User: How does this antibody Fv sit on its target, cyanophycinase from Candidatus Aminicenantes bacterium RBG_13_59_9?

Target: MEGLGFLKTAIIDQHFATRKRHNRLISLVAEHPRLLGIGIDEETAIVVGPDDQFEVIGNRNVIVYDASDATVTVTPAKAVGFHGMKMHVLLAGDRFDLERREAVR

Starting design: VH: EVQLQQSGAELVRAGSSVKMSCKASGYTFTNLSINWVKQRPGQGLEWIGYINPLFDEIKYNEKFKGKTTLTVDKSSSTAYMQLRSLTSEDSAVYFCARGLGIGSPGLGAYWGQGTTLTVSS VL: DIQMTQTTSSLSASLGDRVTISCRASQDIYNFLNWYQQKPDGTVSLLIYYTNKLHSGVPSRFSGSGSGTDYSLTISNLEQEDIATYFCQQTGSSPGTFGGGTKLEIK

Backbone model:
């Protein structure tokens, strides 16, 4: 899948400008609820440090979906539902801790 | 400390192929892309492509598609670049470089020392 | 492909000087502009990424600025070790393209 990458702790989707990419990432998080879903918009990047943190650079946002404490339901019709998924919308200068799954002040 | 150690200089005949290596240490090899860059005198620097070992993802500059093949050996933390059908225009210094992050492919944060390729007729 | 232009191919300056090297893109690159130093022995290292972010271990006398299509690298208090060629690179659009370089000499 173009622009899509799997890390041990996260699924990363680049060029996250299209609405179909949002739906794709959410569906992958439903299949792998222990992985973070990280969507990186156009003109935006993350810089990953040795401390399992990243900093956002660029002009748009990074979205983090965290379903680790969510209830995921799949219907017989294969529709997917979530209760309690966290979403972070990060801008340039924001930092995120991948291990703690929290924004860092 | 991040280190990228490249293979030694090559002298090869036109029409043949060459494969050069870039051995990485000091970081988790599978997490970040290895970029390749060509430098000819008077032509400046050209980005060739990258390979991300985690995703088995490869992206080429269109100019170098068909000329180059990028691979990795994860067990030895080594990236390789093969150039085929060599001509004198392939004579250059080739660098490998590791990025800092995701979303900005082509950024070279840590560079190898370069491999000089000379193609003879 | 986005063209990157460094109109000054070489310049000379004295120790302690403040030097500014310019780089222009053929279209907006959204601040994805990096600066590299290549020493005379061929060694390449990253100085600045994303217009003005200083890479780890780079002296603070290096700084970057710019936006849109116009970017610059400033070296304050020039030192002998700064003898090098300086390249800009955009990474906002694939393929990441480089400027032609600016060779800095100490007179």
């Amino acid at each position: 899948m173009e622009g899509l990458g799997f890390l041990k702790t996260a699924i990363i989707d680049q060029h996250f400008a299209t609405r179909k990419r949002h739906n794709r990432l959410i569906s992958l998080v439903a299949e792998h609820p222990r992985l973070l879903g990280i969507g990186i918009d156009e003109e935006t990047a993350i810089v990953v440090g040795p401390d399992d943190q990243f900093e956002v650079i660029g002009n748009r946002n990074v979205i983090v979906y965290d379903a680790s404490d969510a209830t995921v339901t799949v219907t017989p019709a294969k529709a997917v539902g979530f209760h309690g998924m966290k979403m972070h919308v990060l801008l340039a200068g924001d930092r995120f801790d991948l291990e703690r799954r929290e924004a860092v002040r | 400390e991040v280190q990228l150690q490249q293979s030694g200089a090559e002298l090869v005949r036109a029409g043949s192929s060459v494969k050069m290596s870039c051995k990485a240490s000091g970081y988790t090899f599978t997490n970040l892309s290895i970029n390749w860059v060509k430098q000819r005198p008077g032509q400046g620097l050209e980005w060739i492509g990258y390979i991300n070992p985690l995703f088995d993802e490869i992206k080429y500059n269109e100019k170098f598609k068909g000329k180059t093949t990028l691979t990795v050996d994860k067990s030895s933390s080594t990236a390789y670049m093969q150039l085929r059908s060599l001509t004198s225009e392939d004579s250059a210094v080739y660098f490998c470089a590791r990025g800092l992050g995701i979303g900005s492919p082509g950024l070279g944060a840590y560079w190898g020392q370069g491999t000089t390729l000379t193609v003879s007729s | 492909d986005i063209q990157m232009t460094q109109t000054t191919s070489s310049l000379s300056a004295s120790l302690g000087d403040r030097v500014t090297i310019s780089c222009r893109a053929s279209q907006d690159i959204y601040n994805f502009l990096n600066w590299y130093q290549q020493k005379p022995d061929g060694t390449v290292s990253l100085l600045i990424y994303y217009t003005n972010k200083l890479h780890s271990g780079v002296p603070s006398r290096f700084s970057g600025s710019g936006s849109g299509t116009d970017y610059s690298l400033t070296i304050s208090n020039l030192e002998q070790e700064d003898i090098a060629t300086y390249f800009c690179q955009q990474t906002g659009s694939s393929p990441g393209t480089f400027g032609g370089g600016t060779k800095l000499e100490i007179k």

Advisor: The structures and binding outcomes here are all computed, not measured. Numbering runs sequentially along each chain.

CDR-H3 lies against a target strand, with backbone hydrogen bonds from heavy L100 to target V48 and heavy I102 to target I46. In CDR-H2, heavy L54 and F55 cover target G5, F6 and L7. Light F32, Y49 and Y50 rest on target E43, V47, I57 and G58, and light K53 forms a salt bridge with target E55.

User: What happens with heavy I102T and light Y49L?

Advisor: This mutant is expected to reduce affinity sharply. Heavy I102 sits among target I12, Q14, I40 and I46, while light Y49, a framework residue, leans on target V47. The mutant cannot be placed reliably. Polar threonine may suit that mostly hydrophobic patch poorly, but either mutation could be responsible.

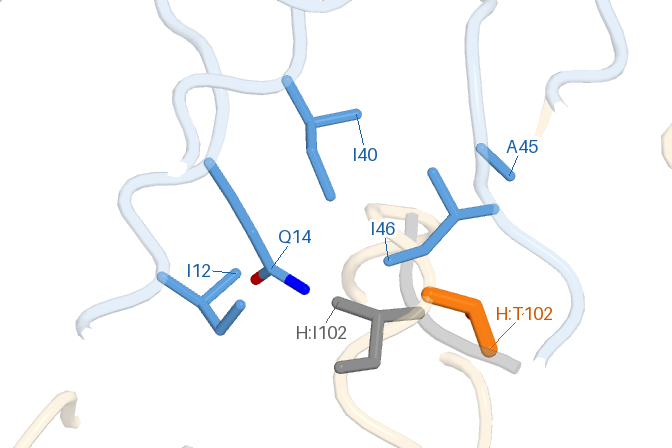
Heavy I102T beside target I12, Q14, I40 and I46, with the old side chain gray, the new one orange and target residues blue. Dashes in these pictures mark polar contacts in a single prediction; only those that persist from model to model count as bonds in the text.

User: What about light Y50G, in CDR-L2?

Advisor: Predicted affinity is about the same, so the starting design stays. The tyrosine lies against target I57 and G58 and hydrogen-bonds to the G58 backbone. Glycine keeps no lasting contact, which suggests those interactions are dispensable here.

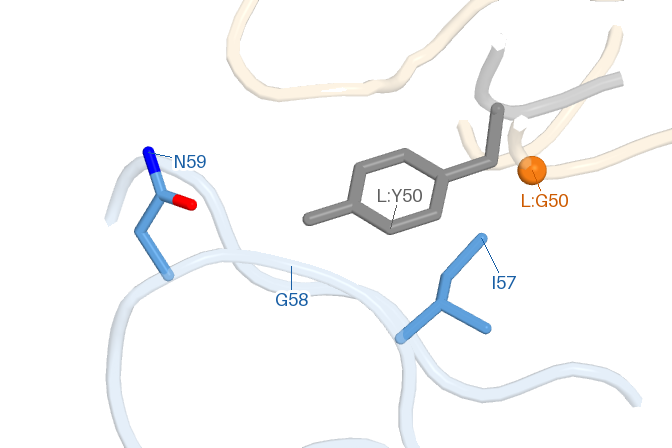
Light Y50G with target I57, G58 and N59.

User: And light F32M, in CDR-L1?

Advisor: Little change in affinity is expected, and it is not kept. Methionine retains the ring's contacts with target I57 and G58 but loses E43, and the pose shifts. A flexible hydrophobic side chain seems an adequate substitute.

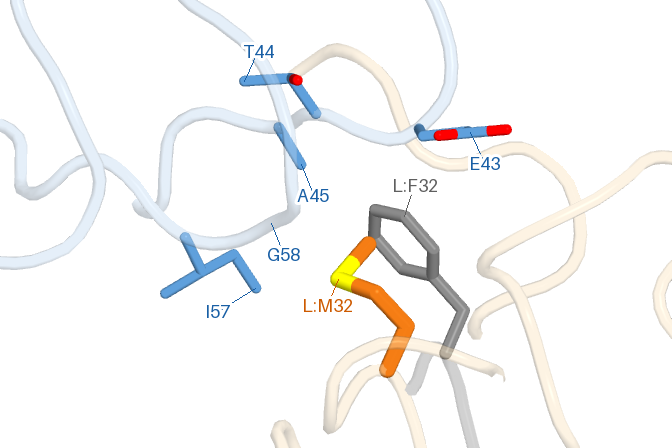
Light F32M with target E43, I57 and G58.

User: How do heavy S104G and light Y50V fare together?

Advisor: They are expected to reduce affinity. Heavy S104 only grazes target A45, and light Y50 covers target I57 and G58; the new contacts are unknown because the mutant's placement is uncertain. Glycine might loosen CDR-H3, or branched valine might fit awkwardly. Losing the tyrosine alone is an unlikely cause, given light Y50G.

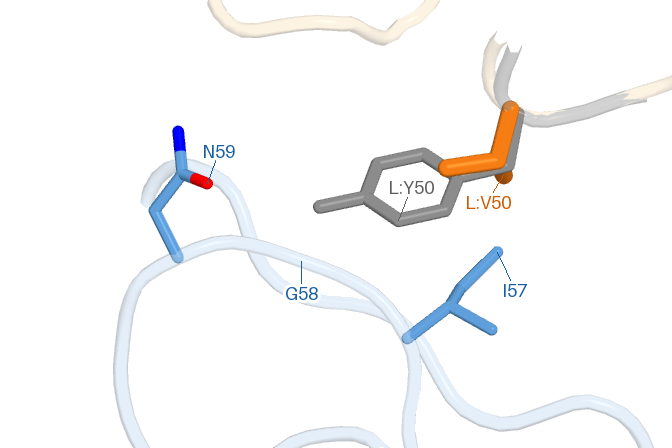
Light Y50V laid onto the earlier design's pose, with target I57, G58 and N59.

User: What do heavy F55L and heavy G103M do?

Advisor: A large reduction in affinity is expected. In the starting design, heavy F55 rests on target G5, and heavy G103 skims target Q14, T44 and A45. No dependable pose emerges for the mutant. Leucine may cover the strand less well than a flat ring, or methionine may lack room, but the effects cannot be separated.

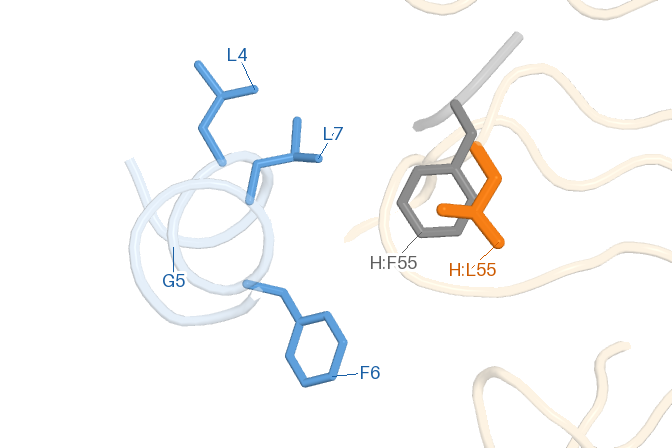
Heavy F55L with target L4, G5, F6 and L7.

User: And heavy K59R with heavy I102V?

Advisor: Affinity is predicted to hold level, so neither is carried forward. Neither residue at heavy 59, in CDR-H2, engages the target consistently. Heavy V102 keeps isoleucine's contacts with target I12, Q14, I40 and I46, including the backbone hydrogen bond, and heavy F55 gains target I12. Valine resembles threonine in shape, so its tolerance hints that this site prefers a nonpolar side chain.

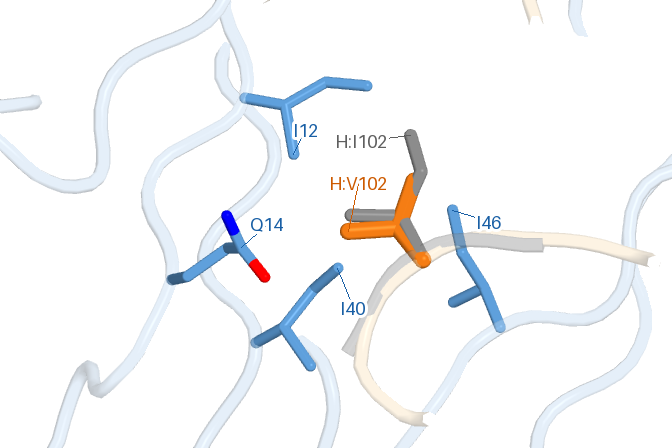
Heavy I102V with target I12, Q14, I40 and I46.

User: What about light Y30F, in CDR-L1?

Advisor: It is expected to leave affinity essentially unchanged. Removing the hydroxyl turns a glancing contact with target N59 into a closer one, with no evident benefit. The starting design remains the best design so far.

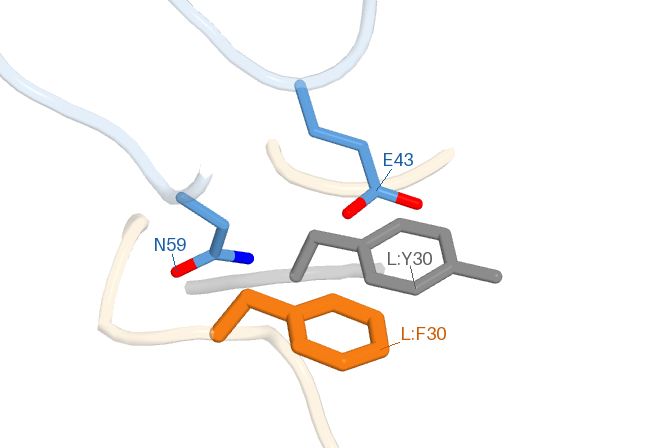
Light Y30F with target E43 and N59.

User: How does heavy L100V fare?

Advisor: This mutation is expected to reduce affinity. Leucine lies against target V47 while its backbone bonds to target V48. The valine mutant has no trustworthy pose, but a shorter side chain that branches nearer the backbone may reach V47 less well.

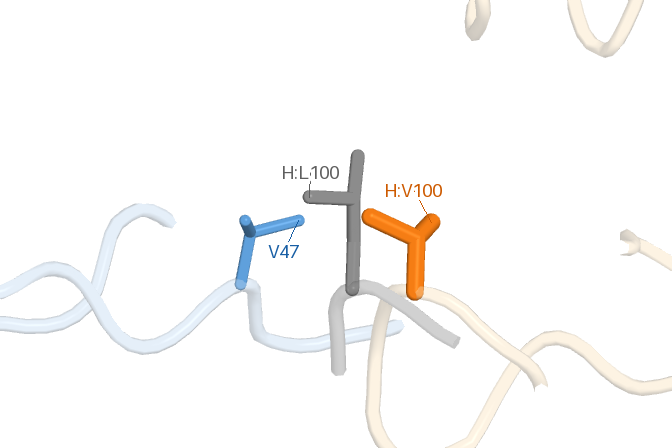
Heavy L100V with target V47.

User: And heavy G103L?

Advisor: Reduced affinity is the prediction. Glycine lightly meets target Q14, T44 and A45, and where leucine would settle is unclear. Together with the mutant containing heavy G103M, this suggests little room for bulk at this point in CDR-H3, or a need for glycine's backbone freedom.

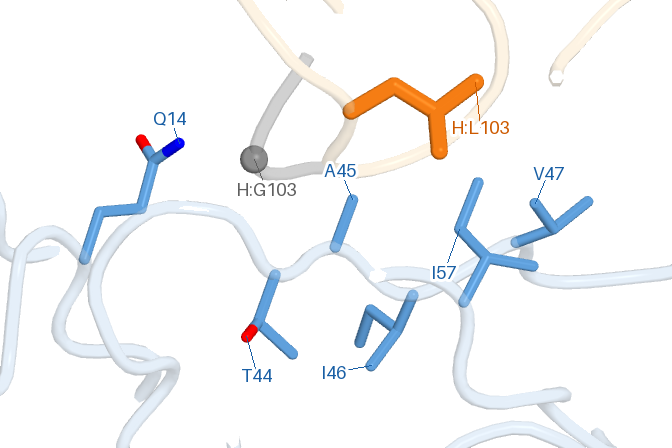
Heavy G103L with target Q14, T44 and A45.

User: What does light Y30R do?

Advisor: It is expected to enhance affinity, and this mutant becomes the best design so far. Where tyrosine only brushes target N59, arginine reaches target E43 and forms a salt bridge. Heavy L32 and P105 also gain contacts with target V48 and V47, respectively. Since phenylalanine makes no difference here, pairing a positive charge with the acidic loop residue is the likely benefit.

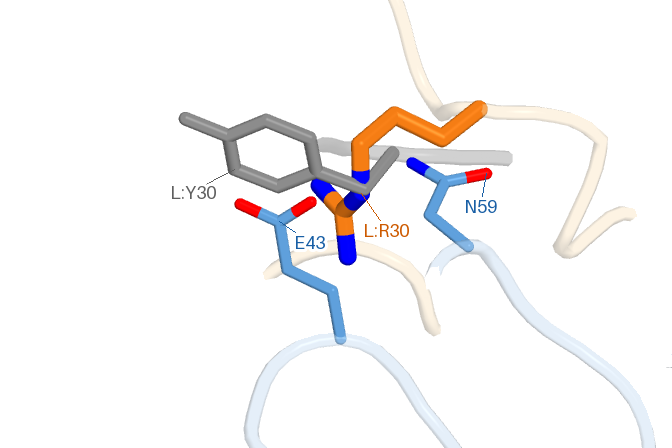
Light Y30R with target E43 and N59.

User: What if heavy G101A and light F32W are added to that?

Advisor: Together they are expected to enhance affinity, and both are kept. Tryptophan retains phenylalanine's contacts with target E43, I57 and G58 and adds T44. Heavy 101 remains in faint contact, exchanging target V48 for A45 and I57 while staying near I46 and V47.

Elsewhere, heavy F55 gains target I12, light Y49 gains target I57, and light R30 makes a backbone hydrogen bond to target N59. Target V48 loses its contact with heavy L32 and its hydrogen bond with heavy L100, and heavy I102 leaves target Q14. The broader ring may cover the loops better, and alanine may stiffen CDR-H3, but neither can be credited alone.

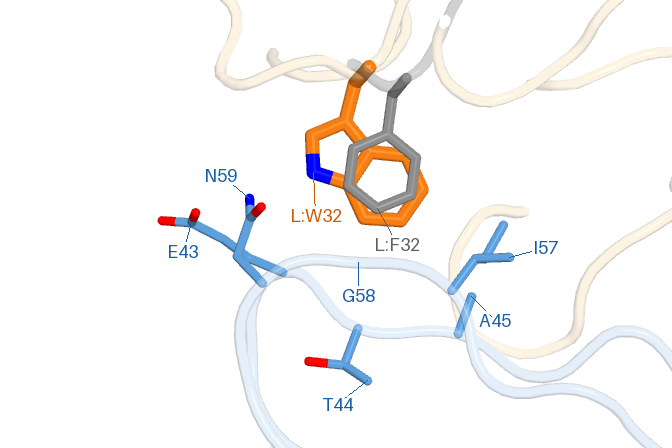
Light F32W with target E43, T44, I57 and G58.

User: And heavy S104A?

Advisor: Enhanced affinity is expected, making this the best design so far. Alanine, like serine, only grazes target A45, so the contacts do not explain the gain. A small nonpolar residue may favor a suitable CDR-H3 shape.

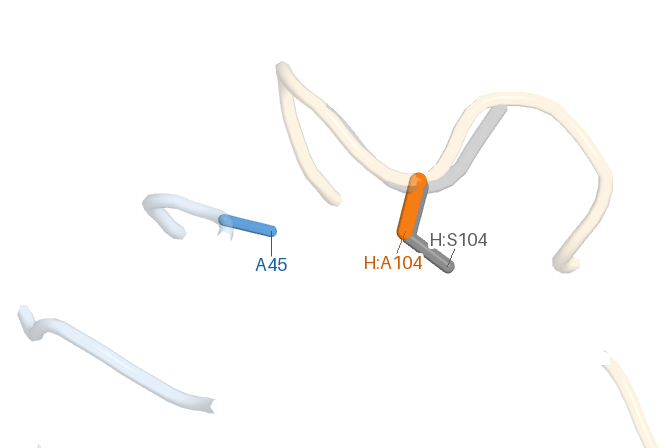
Heavy S104A with target A45.

User: How about heavy L54F?

Advisor: The mutation is expected to reduce affinity and is dropped. Phenylalanine keeps leucine's contacts with target G5, F6 and L7 and adds I12. However, heavy N31 loses target L7, and light Y49 loses target V47. The larger ring may gain its local contact at the expense of the wider fit.

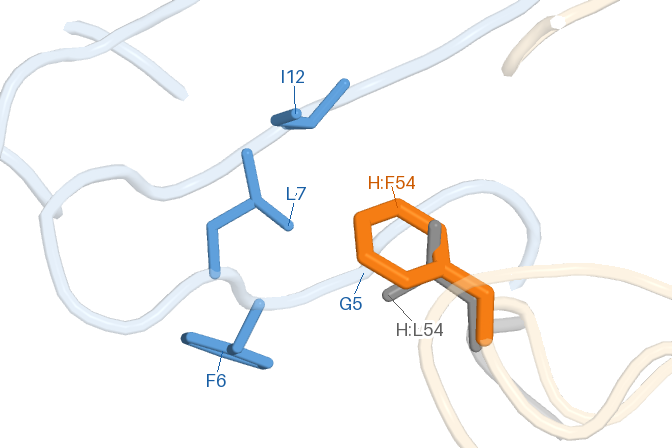
Heavy L54F with target G5, F6, L7 and I12.

User: What happens with light Y50K?

Advisor: It is expected to reduce affinity greatly. In the best design so far, tyrosine covers target I57 and G58 and hydrogen-bonds to G58 and N59. Lysine hardly reaches I57 and G58, and the pose moves. Heavy R98 gains a salt bridge with target E2 and light K53 meets target I57, but heavy L54 loses target G5 and heavy F55 loses target G3 and L4. Because glycine is tolerated in the starting design, a charge beside hydrophobic I57 may matter more than the missing ring, though the backgrounds differ.

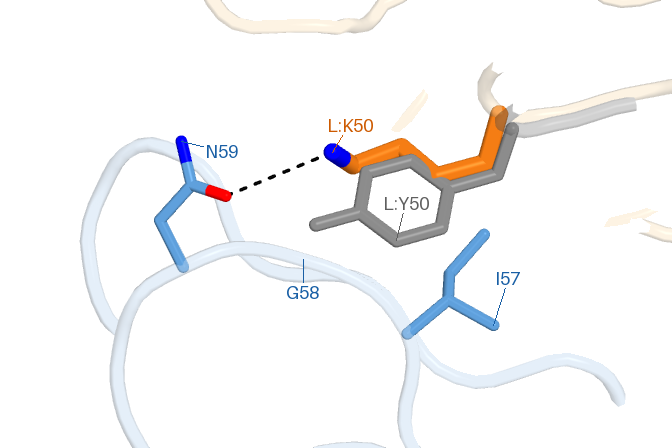
Light Y50K with target I57, G58 and N59.

User: And heavy L54F combined with heavy G99V?

Advisor: This pair is expected to reduce affinity. Heavy F54 holds target F6 and L7 but loses leucine's contact with G5, while heavy 99, in CDR-H3, has no stable contact before or after. Heavy A101 gains target V47 and light W32 hydrogen-bonds to target E43, but light R30 no longer lies snugly against E43. Valine evidently does not rescue heavy L54F.

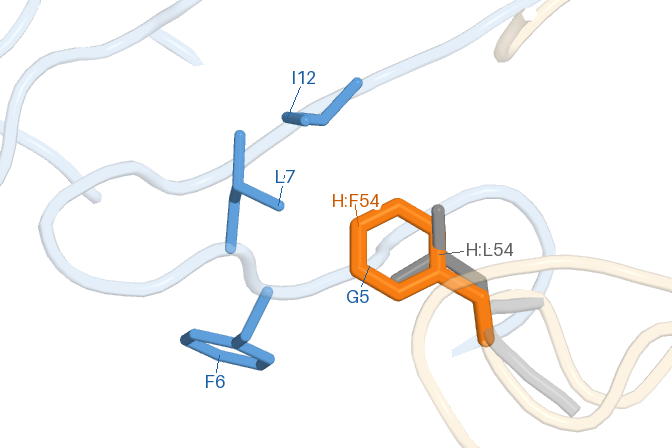
Heavy L54F with target G5, F6, L7 and I12.

User: What about heavy L32Y, in CDR-H1?

Advisor: A reduction in affinity is expected. Leucine has no persistent target contact in the best design so far, and tyrosine merely skims target V48. The contacts leave the loss unexplained.

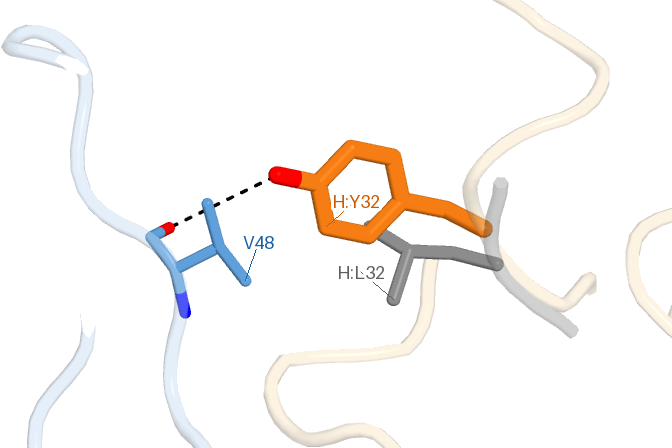
Heavy L32Y with target V48.

User: Which design is best overall?

Advisor: The one carrying heavy G101A and S104A with light Y30R and F32W. Together, these are expected to enhance affinity greatly over the start, and the interface is modelled with confidence.

Final design: VH: EVQLQQSGAELVRAGSSVKMSCKASGYTFTNLSINWVKQRPGQGLEWIGYINPLFDEIKYNEKFKGKTTLTVDKSSSTAYMQLRSLTSEDSAVYFCARGLAIGAPGLGAYWGQGTTLTVSS VL: DIQMTQTTSSLSASLGDRVTISCRASQDIRNWLNWYQQKPDGTVSLLIYYTNKLHSGVPSRFSGSGSGTDYSLTISNLEQEDIATYFCQQTGSSPGTFGGGTKLEIK

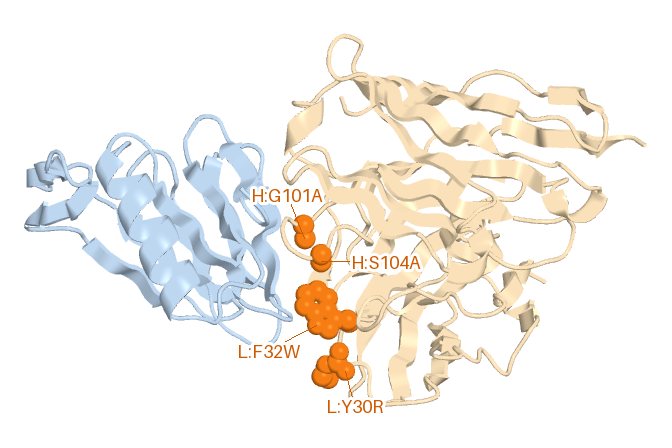
The whole final complex, with the target pale blue, the binder pale orange and side chains that differ from the start as orange spheres.

User: What does this target want from a binder?

Advisor: The predictions favor hydrophobic cover for its strands. That means isoleucine or valine at heavy 102 against target I12, I40 and I46, with a backbone hydrogen bond to I46, and leucine at heavy 100 on target V47. Heavy L54 and F55 cover target G3 through L7, while light W32, Y49 and Y50 surround target I57. Positive charge is favored where it has an acidic partner: light R30 with target E43, and light K53 with target E55.

They also favor small residues in CDR-H3, with alanine at heavy 101 and 104 and glycine at heavy 103. They argue against bulk at heavy 103, valine at heavy 100, phenylalanine at heavy 54, tyrosine at heavy 32, lysine at light 50 and, less certainly, a polar side chain at heavy 102.